A binder at this site on the Mor transcription activator domain-containing protein from Rhodanobacteraceae faces a mixed surface, where leucines and prolines lie among acidic and basic side chains. It has to cover nonpolar groups without leaving charges buried and unpaired. All structures and binding outcomes here are computed, and none has been measured.

The target sequence is: MTDLHAAIDAGDLPPRLAALAELIGLPAMLRLVEARGGTRVYVPDVASADHWLARLIGLPAMEQLVAEHSRDYIELDRAAAALRAARDRKIVADNAAGTSTATLALENGLTQRQVFNILARTGGPVADQRDLFQQSR

The starting binder, a nanobody of 118 residues, is: EVQLQESGGGLVQAGGSLRLSCAASGSTFGIWSMGWYRQAPGKQREVVAVIFFDGNANYVDSVKGRFTISRDNAKNTVYLQMNSLKPEDTAVYYCNVKLLFGPSGNEWGKGTLVTVSS

Predicted complex (target, then binder):
């Protein structure tokens, strides 16, 4: 079994990011860290669908931030590259086990081209040979 | 440690509609995505639709325009609205969540049968 849990333990995250993932969920935390990792972010006193936080992570996740951190800053440790690498390893492993690139795109919120690029970059098997042969053509 | 409960399956005539529901309970903080898969007799389980925290959704081509996935984050519940049902949609439908944390990377419901008669 190859999944994000097998590739990432909660103890591998900086403590502040692990707490953030517990509060707002992993996808929201990853988007926030990808956009603002290594900085601090001000959390306003009222959640709003128009706010850049809500547009980035969704209104429900912003509501959780407001409930916990209203009118305060949160520190965002860098982790996006490690988490993206873990996702990519899972994609490679699932493809090697027979999961199609179309299914992997659906499951991971990626385009099929993004999945092909991940497989080509990380050396996994690739069902579509176009990307492999473009270097020789 | 996440429990999934599906409901809404049944028998329906071709062209009809059904709405499936799946409530997640337990330790839900690590959920990466929620989705619906289906398995027809003699076939492999296939992805039908996946929804992410921001409401973006992906669908297999055979259901685009007919099925809509949605979620209620306050209830940790995902729905599948199935319209214009066809006999080839007959399958057991499984709710799925993908997790980053916990003892398993996936949790699956027990499934709910959808039968579409002509």
């Amino acid at each position: 079994m190859t999944d994000l849990h097998a590739a990432i333990d909660a103890g591998d995250l900086p403590p502040r990011l692990a707490a953030l993932a517990e509060l707002i969920g992993l996808p929201a935390m990853l988007r926030l860290v990808e956009a603002r990792g290594g900085t601090r972010v001000y959390v306003p006193d009222v959640a709003s669908a128009d706010h850049w936080l809500a547009r980035l992570i969704g209104l429900p996740a912003m509501e959780q931030l407001v409930a916990e951190h209203s009118r305060d800053y949160i520190e965002l440790d860098r982790a996006a590259a490690a988490l993206r690498a873990a996702r990519d390893r899972k994609i490679v492993a699932d493809n090697a086990a027979g999961t199609s690139t179309a299914t992997l795109a659906l499951e991971n919120g990626l385009t099929q081209r993004q999945v092909f690029n991940i497989l080509a970059r990380t050396g996994g098997p690739v069902a579509d040979q176009r990307d492999l042969f473009q270097q020789s053509r | 440690e996440v429990q999934l409960q599906e409901s809404g399956g049944g028998l329906v005539q071709a062209g009809g509609s059904l709405r499936l529901s799946c409530a997640a309970s337990g330790s839900t903080f690590g959920i990466w995505s929620m989705g619906w898969y289906r398995q027809a007799p003699g076939k492999q389980r296939e992805v039908v639709a996946v929804i992410f925290f921001d409401g973006n959704a992906n669908y297999v081509d055979s259901v685009k325009g007919r099925f809509t996935i949605s979620r209620d984050n306050a209830k940790n519940t995902v729905y599948l609205q199935m319209n214009s049902l066809k006999p080839e949609d007959t399958a057991v439908y499984y709710c799925n969540v993908k997790l980053l944390f916990g003892p398993s990377g996936n949790e699956w419901g027990k499934g709910t049968l959808v039968t579409v008669s002509s």

Numbering is sequential along each chain and follows no antibody scheme. Residues belong to the binder unless marked as the target's.

Round 1 makes F53Y in CDR2 and F101Y in CDR3. The variant is predicted to bind about as well as the start, which remains the working design. The pose shifts, and position 53 trades packing against target P27 and R31 for a hydrogen bond to target E34. Ring 101 moves from target A10 and L13 to target H5 and P27. These exchanges may roughly cancel.

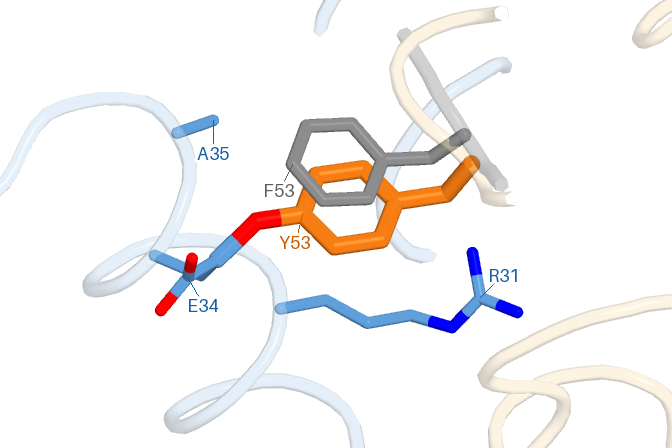
F53Y near target R31, E34 and A35, with the old side chain gray, the new one orange and target residues blue. Each close-up shows one of several predicted models, with close polar atoms joined by dashes; some don't hold up in repeat predictions, and the text doesn't count them.

Round 2 combines I31N, N58I and G102H, one in each CDR. With these mutations, predicted binding appears diminished. I31 only grazes the target, but N58 hydrogen-bonds to the backbone of target L106, and the G102 backbone to target H5. An isoleucine side chain cannot replace the N58 bond, a possible cost, though the variant cannot be placed reliably enough to tell.

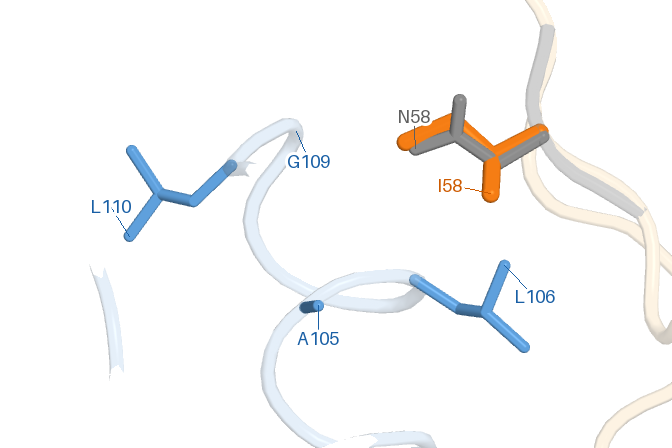
N58I on the earlier pose, near target L106 and G109.

Round 3 brings D54Y and Y59R in CDR2, with F101G. Put simply, the modelled binder sticks less tightly. Its pose is uncertain, but tyrosine cannot keep the D54 salt bridge to target R31, and glycine has no side chain to lay against target A10 and L13. Y59 has little contact to lose.

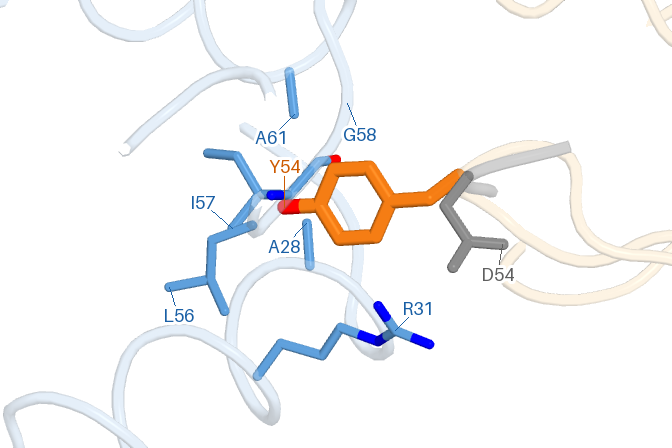
D54Y on the earlier pose, near target A28, R31 and L56.

Round 4 pairs F29A in CDR1 with F53Y. Computed affinity turns out higher, and this becomes the working design. In a shifted pose, A29 meets target A18 and E22 instead of A21 and E22, while Y53 lies against target L23, I24 and G25. W32 gains a hydrogen bond to target N108, and S33 one to the backbone of target E107. Since F53Y also appears in the neutral first round, the smaller residue at 29 may be what lets the binder resettle, though it is not tested alone.

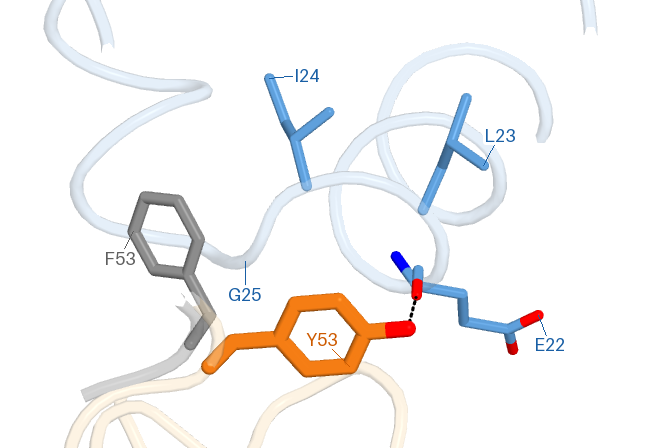
F53Y beside target L23, I24 and G25.

Round 5 makes G30T and W32L in CDR1, with F101W. The set is predicted to impair binding. W32 spans target L26, P27, L30, R87 and N108, whereas leucine only brushes the two leucines and cannot form its hydrogen bond. W101 keeps target L13 but loses I8 and G11, and position 30 stays marginal. Losing the broad indole at 32 is a plausible cause.

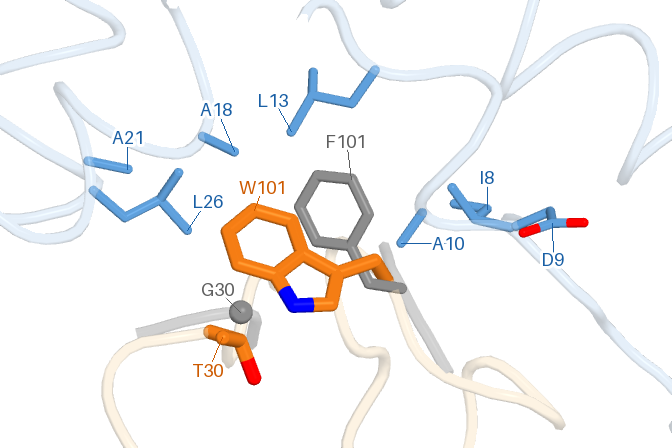
F101W and G30T with target I8, L13 and L26.

Round 6 changes CDR2 with V50H, F52R and Y53F. The variant is a far worse predicted binder than the working design, with no dependable pose. V50 and F52 together cover target E107 through G109, and more polar replacements may suit that packing poorly. Y53F also removes a hydroxyl from the ring beside target L23 through G25.

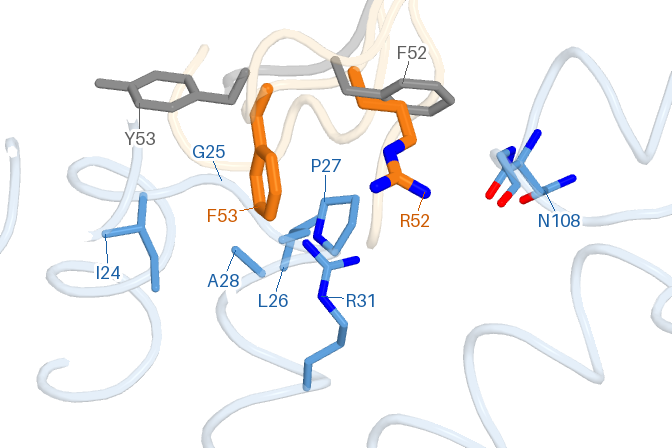
Y53F and F52R on the earlier pose, near target I24, G25, N108 and G109.

Round 7 puts A29M and S33K into CDR1. In their presence, modelled binding appears greatly diminished. A29 sits against target A18 and E22, and S33 bonds to the backbone of target E107. Longer side chains could crowd both spots, but there is no trustworthy pose to confirm it.

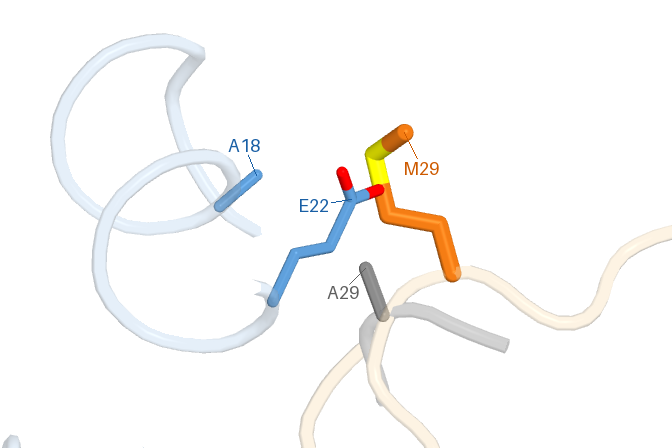
A29M on the earlier pose, beside target A18 and E22.

Round 8 introduces V50K and N58K in CDR2. The binder is expected to stick far less tightly, and its placement is unresolved. V50 rests on target E107, yet a nearby acid does not guarantee a home for lysine. These long, charged chains may disrupt both that packing and the N58 bond to target L106.

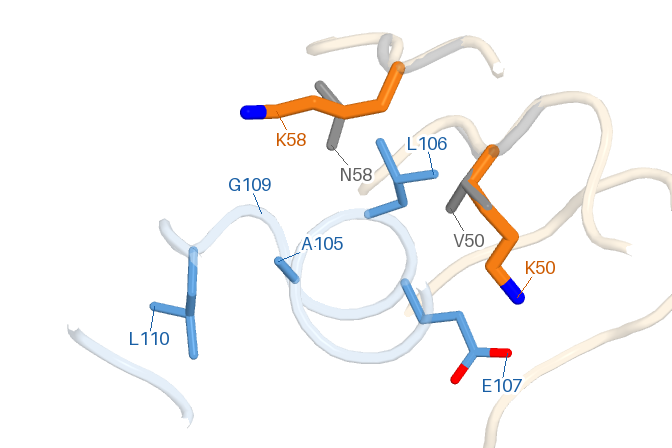
N58K and V50K on the earlier pose, near target L106 and E107.

Round 9 tries F52H, Y53R and Y59F, all in CDR2. Predicted affinity turns out much lower, again without a reliable pose. Y59 only skims target L106, so the likelier cost is putting more polar groups in place of the rings against target E107 through G109 and L23 through G25.

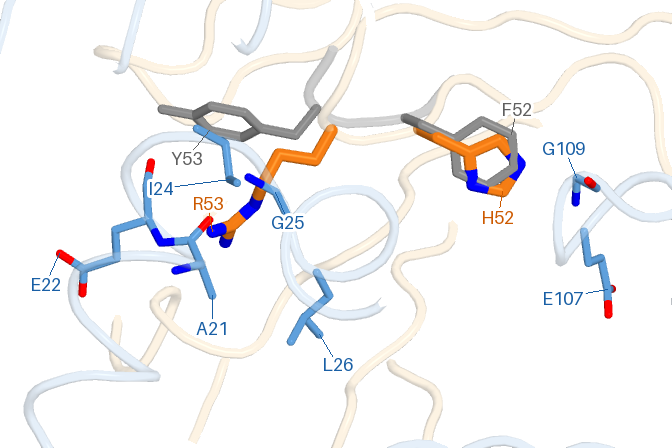
F52H and Y53R on the earlier pose, near target I24, G25, E107 and G109.

Round 10 combines F52L and D54N with L99F in CDR3. Together they greatly improve predicted binding, and all are carried forward. L52 retains only target N108, N54 gives up the salt bridge to target R31, and position 99 goes from grazing target K90 to resting on target D3. As the pose shifts, A29 forms a backbone-to-backbone hydrogen bond with target L26, V47 reaches target L106, and Y53 reaches target P27. The W32 and S33 hydrogen bonds disappear, so the benefit may lie in the overall seating.

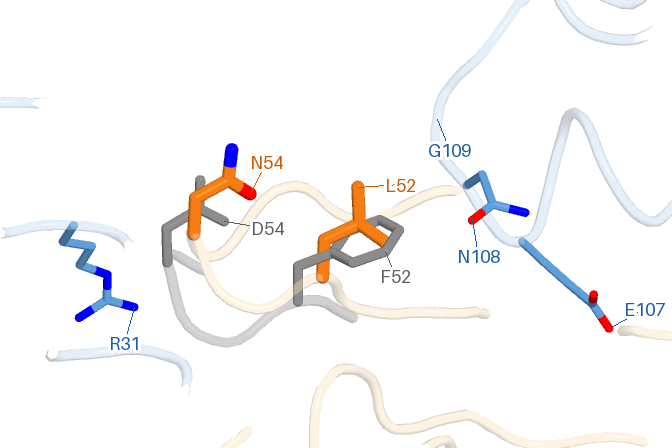
F52L and D54N with target R31, E107 and N108.

Round 11 makes G30L and the reversion L52F. This variant is computed to bind worse than the working design. L30 adds packing against target D3 and L4, and F52 recovers target E107 and G109. However, W32 loses target L26, F99 loses target D3, and F101 loses target L83. The local gains seem to cost more elsewhere.

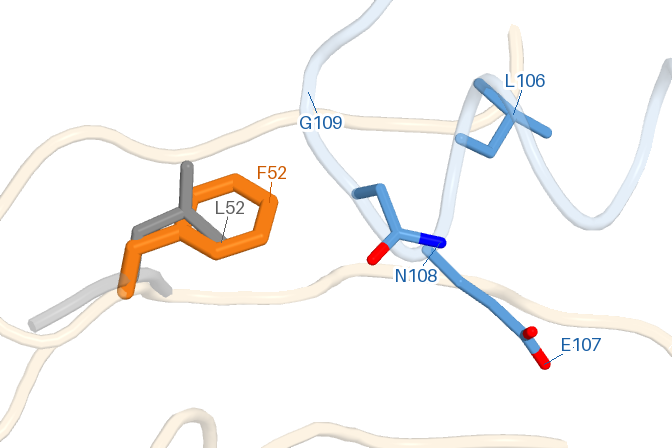
L52F beside target E107, N108 and G109.

Round 12 combines G30L with S33N in CDR1 and K98R in CDR3. Predicted binding appears greatly enhanced, and all three enter the working design. K98 forms a salt bridge with target E107, whereas arginine's broader charged group bridges both target D94 and E107. Binder L30 only grazes target L26, and N33 brushes target E107 where serine has no steady contact. F99 leaves target D3. The added bridge is the most visible gain, but its effect is not isolated.

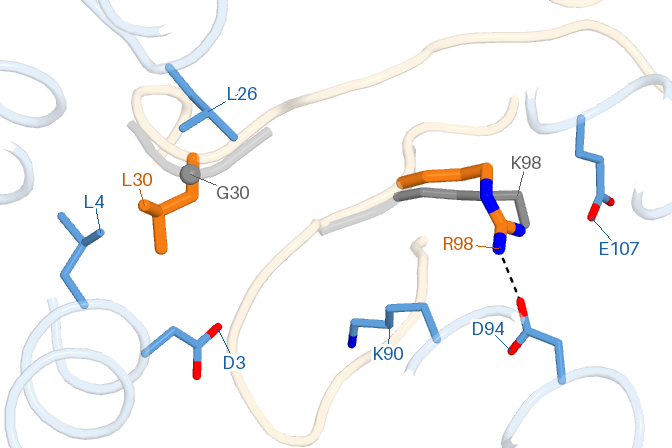
K98R and G30L with target L26, D94 and E107.

Round 13 pairs I31L in CDR1 with L100R in CDR3. The modelled binder holds on much less tightly. Position 100 abandons packing against target A86 and R87 for a salt bridge to target E34, while position 31 loses its faint contacts. The pose shifts, breaking the A29 backbone bond and taking W32 off target L26 and R87. The new charge pair apparently cannot repay those losses.

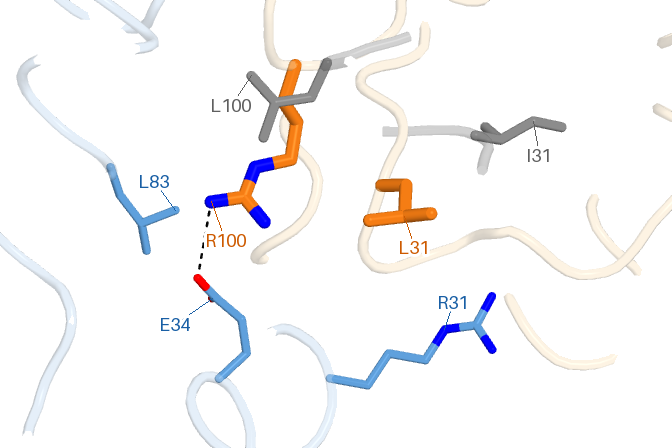
L100R and I31L with target R31, E34 and L83.

Round 14 makes Y53R and N58L, with S104H in CDR3. Computed affinity comes out far lower. R53 pairs with target E34 in place of tyrosine's packing across target P27, L30 and R31. L58 meets target G109 but lacks the bond to target L106, and H104 gains a backbone hydrogen bond with target K90. The same A29 and W32 contacts vanish as in round 13, suggesting that they matter more than these additions.

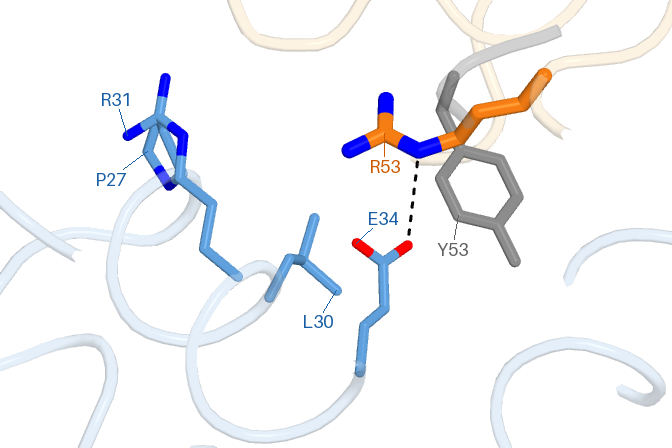
Y53R among target P27, L30, R31 and E34.

Round 15 tries A29S and the reversion R98K. The pair probably makes little difference to predicted binding, and the working design stays. S29 preserves the packing against target E22 and the backbone bond to target L26. K98 keeps the bridge to target E107 and lies against target K90, but loses target D94. That second bridge therefore looks dispensable, which cautions against crediting round 12 to arginine alone.

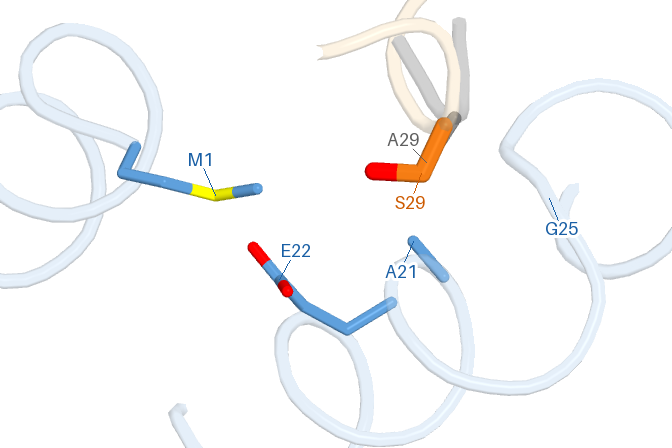
A29S near target A21, E22 and G25.

Round 16 combines the reversion N33S with F101L. The variant is predicted to be a far worse binder. S33 loses a faint touch on target E107, and L101 keeps target D12, L13 and L83 but no longer reaches L26. W32 also loses target L26, Y53 loses target R31, and framework N73 loses target P27. The ring at 101 may support this wider packing, although N33 could matter more than its contacts suggest.

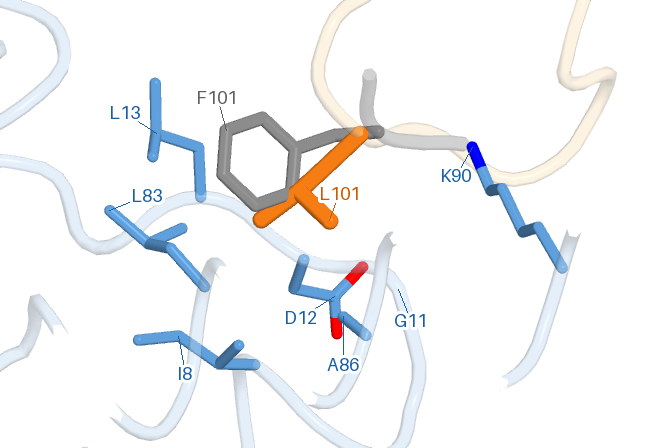
F101L among target D12, L13 and L83.

The best design comes from round 12 and carries F29A, G30L, S33N, F52L, F53Y, D54N, K98R and L99F. It is predicted to bind far better than the start, with a confidently modelled interface.

Its sequence is: EVQLQESGGGLVQAGGSLRLSCAASGSTALIWNMGWYRQAPGKQREVVAVILYNGNANYVDSVKGRFTISRDNAKNTVYLQMNSLKPEDTAVYYCNVRFLFGPSGNEWGKGTLVTVSS

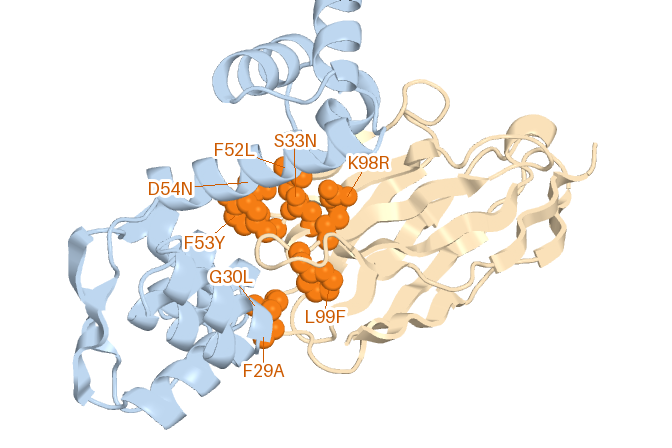
The final complex, with the target pale blue, the binder pale orange and side chains that differ from the start as orange spheres.

For this target, the predictions favor broad aromatic packing: W32 against target L26 and R87, Y53 across target P27, L30 and R31, and F101 against target D12, L13, L26 and L83. They favor a small residue at 29, alanine or serine, with its backbone bonded to target L26. Compact nonpolar side chains at 47, 50 and 52 cover target L106 through N108, and L100 covers target A86 and R87. Polar support comes from N58 bonding to the target L106 backbone, and from Y37 and a basic residue at 98 engaging target E107. N33 is worth keeping, though its role is unclear.

Because the mutations come in groups, these preferences are inferences. The predictions argue against shrinking the rings at 32 and 101, making 58 nonpolar, or placing positive charge at 50, 52, 53 or 100, even where it offers a salt bridge to target E34.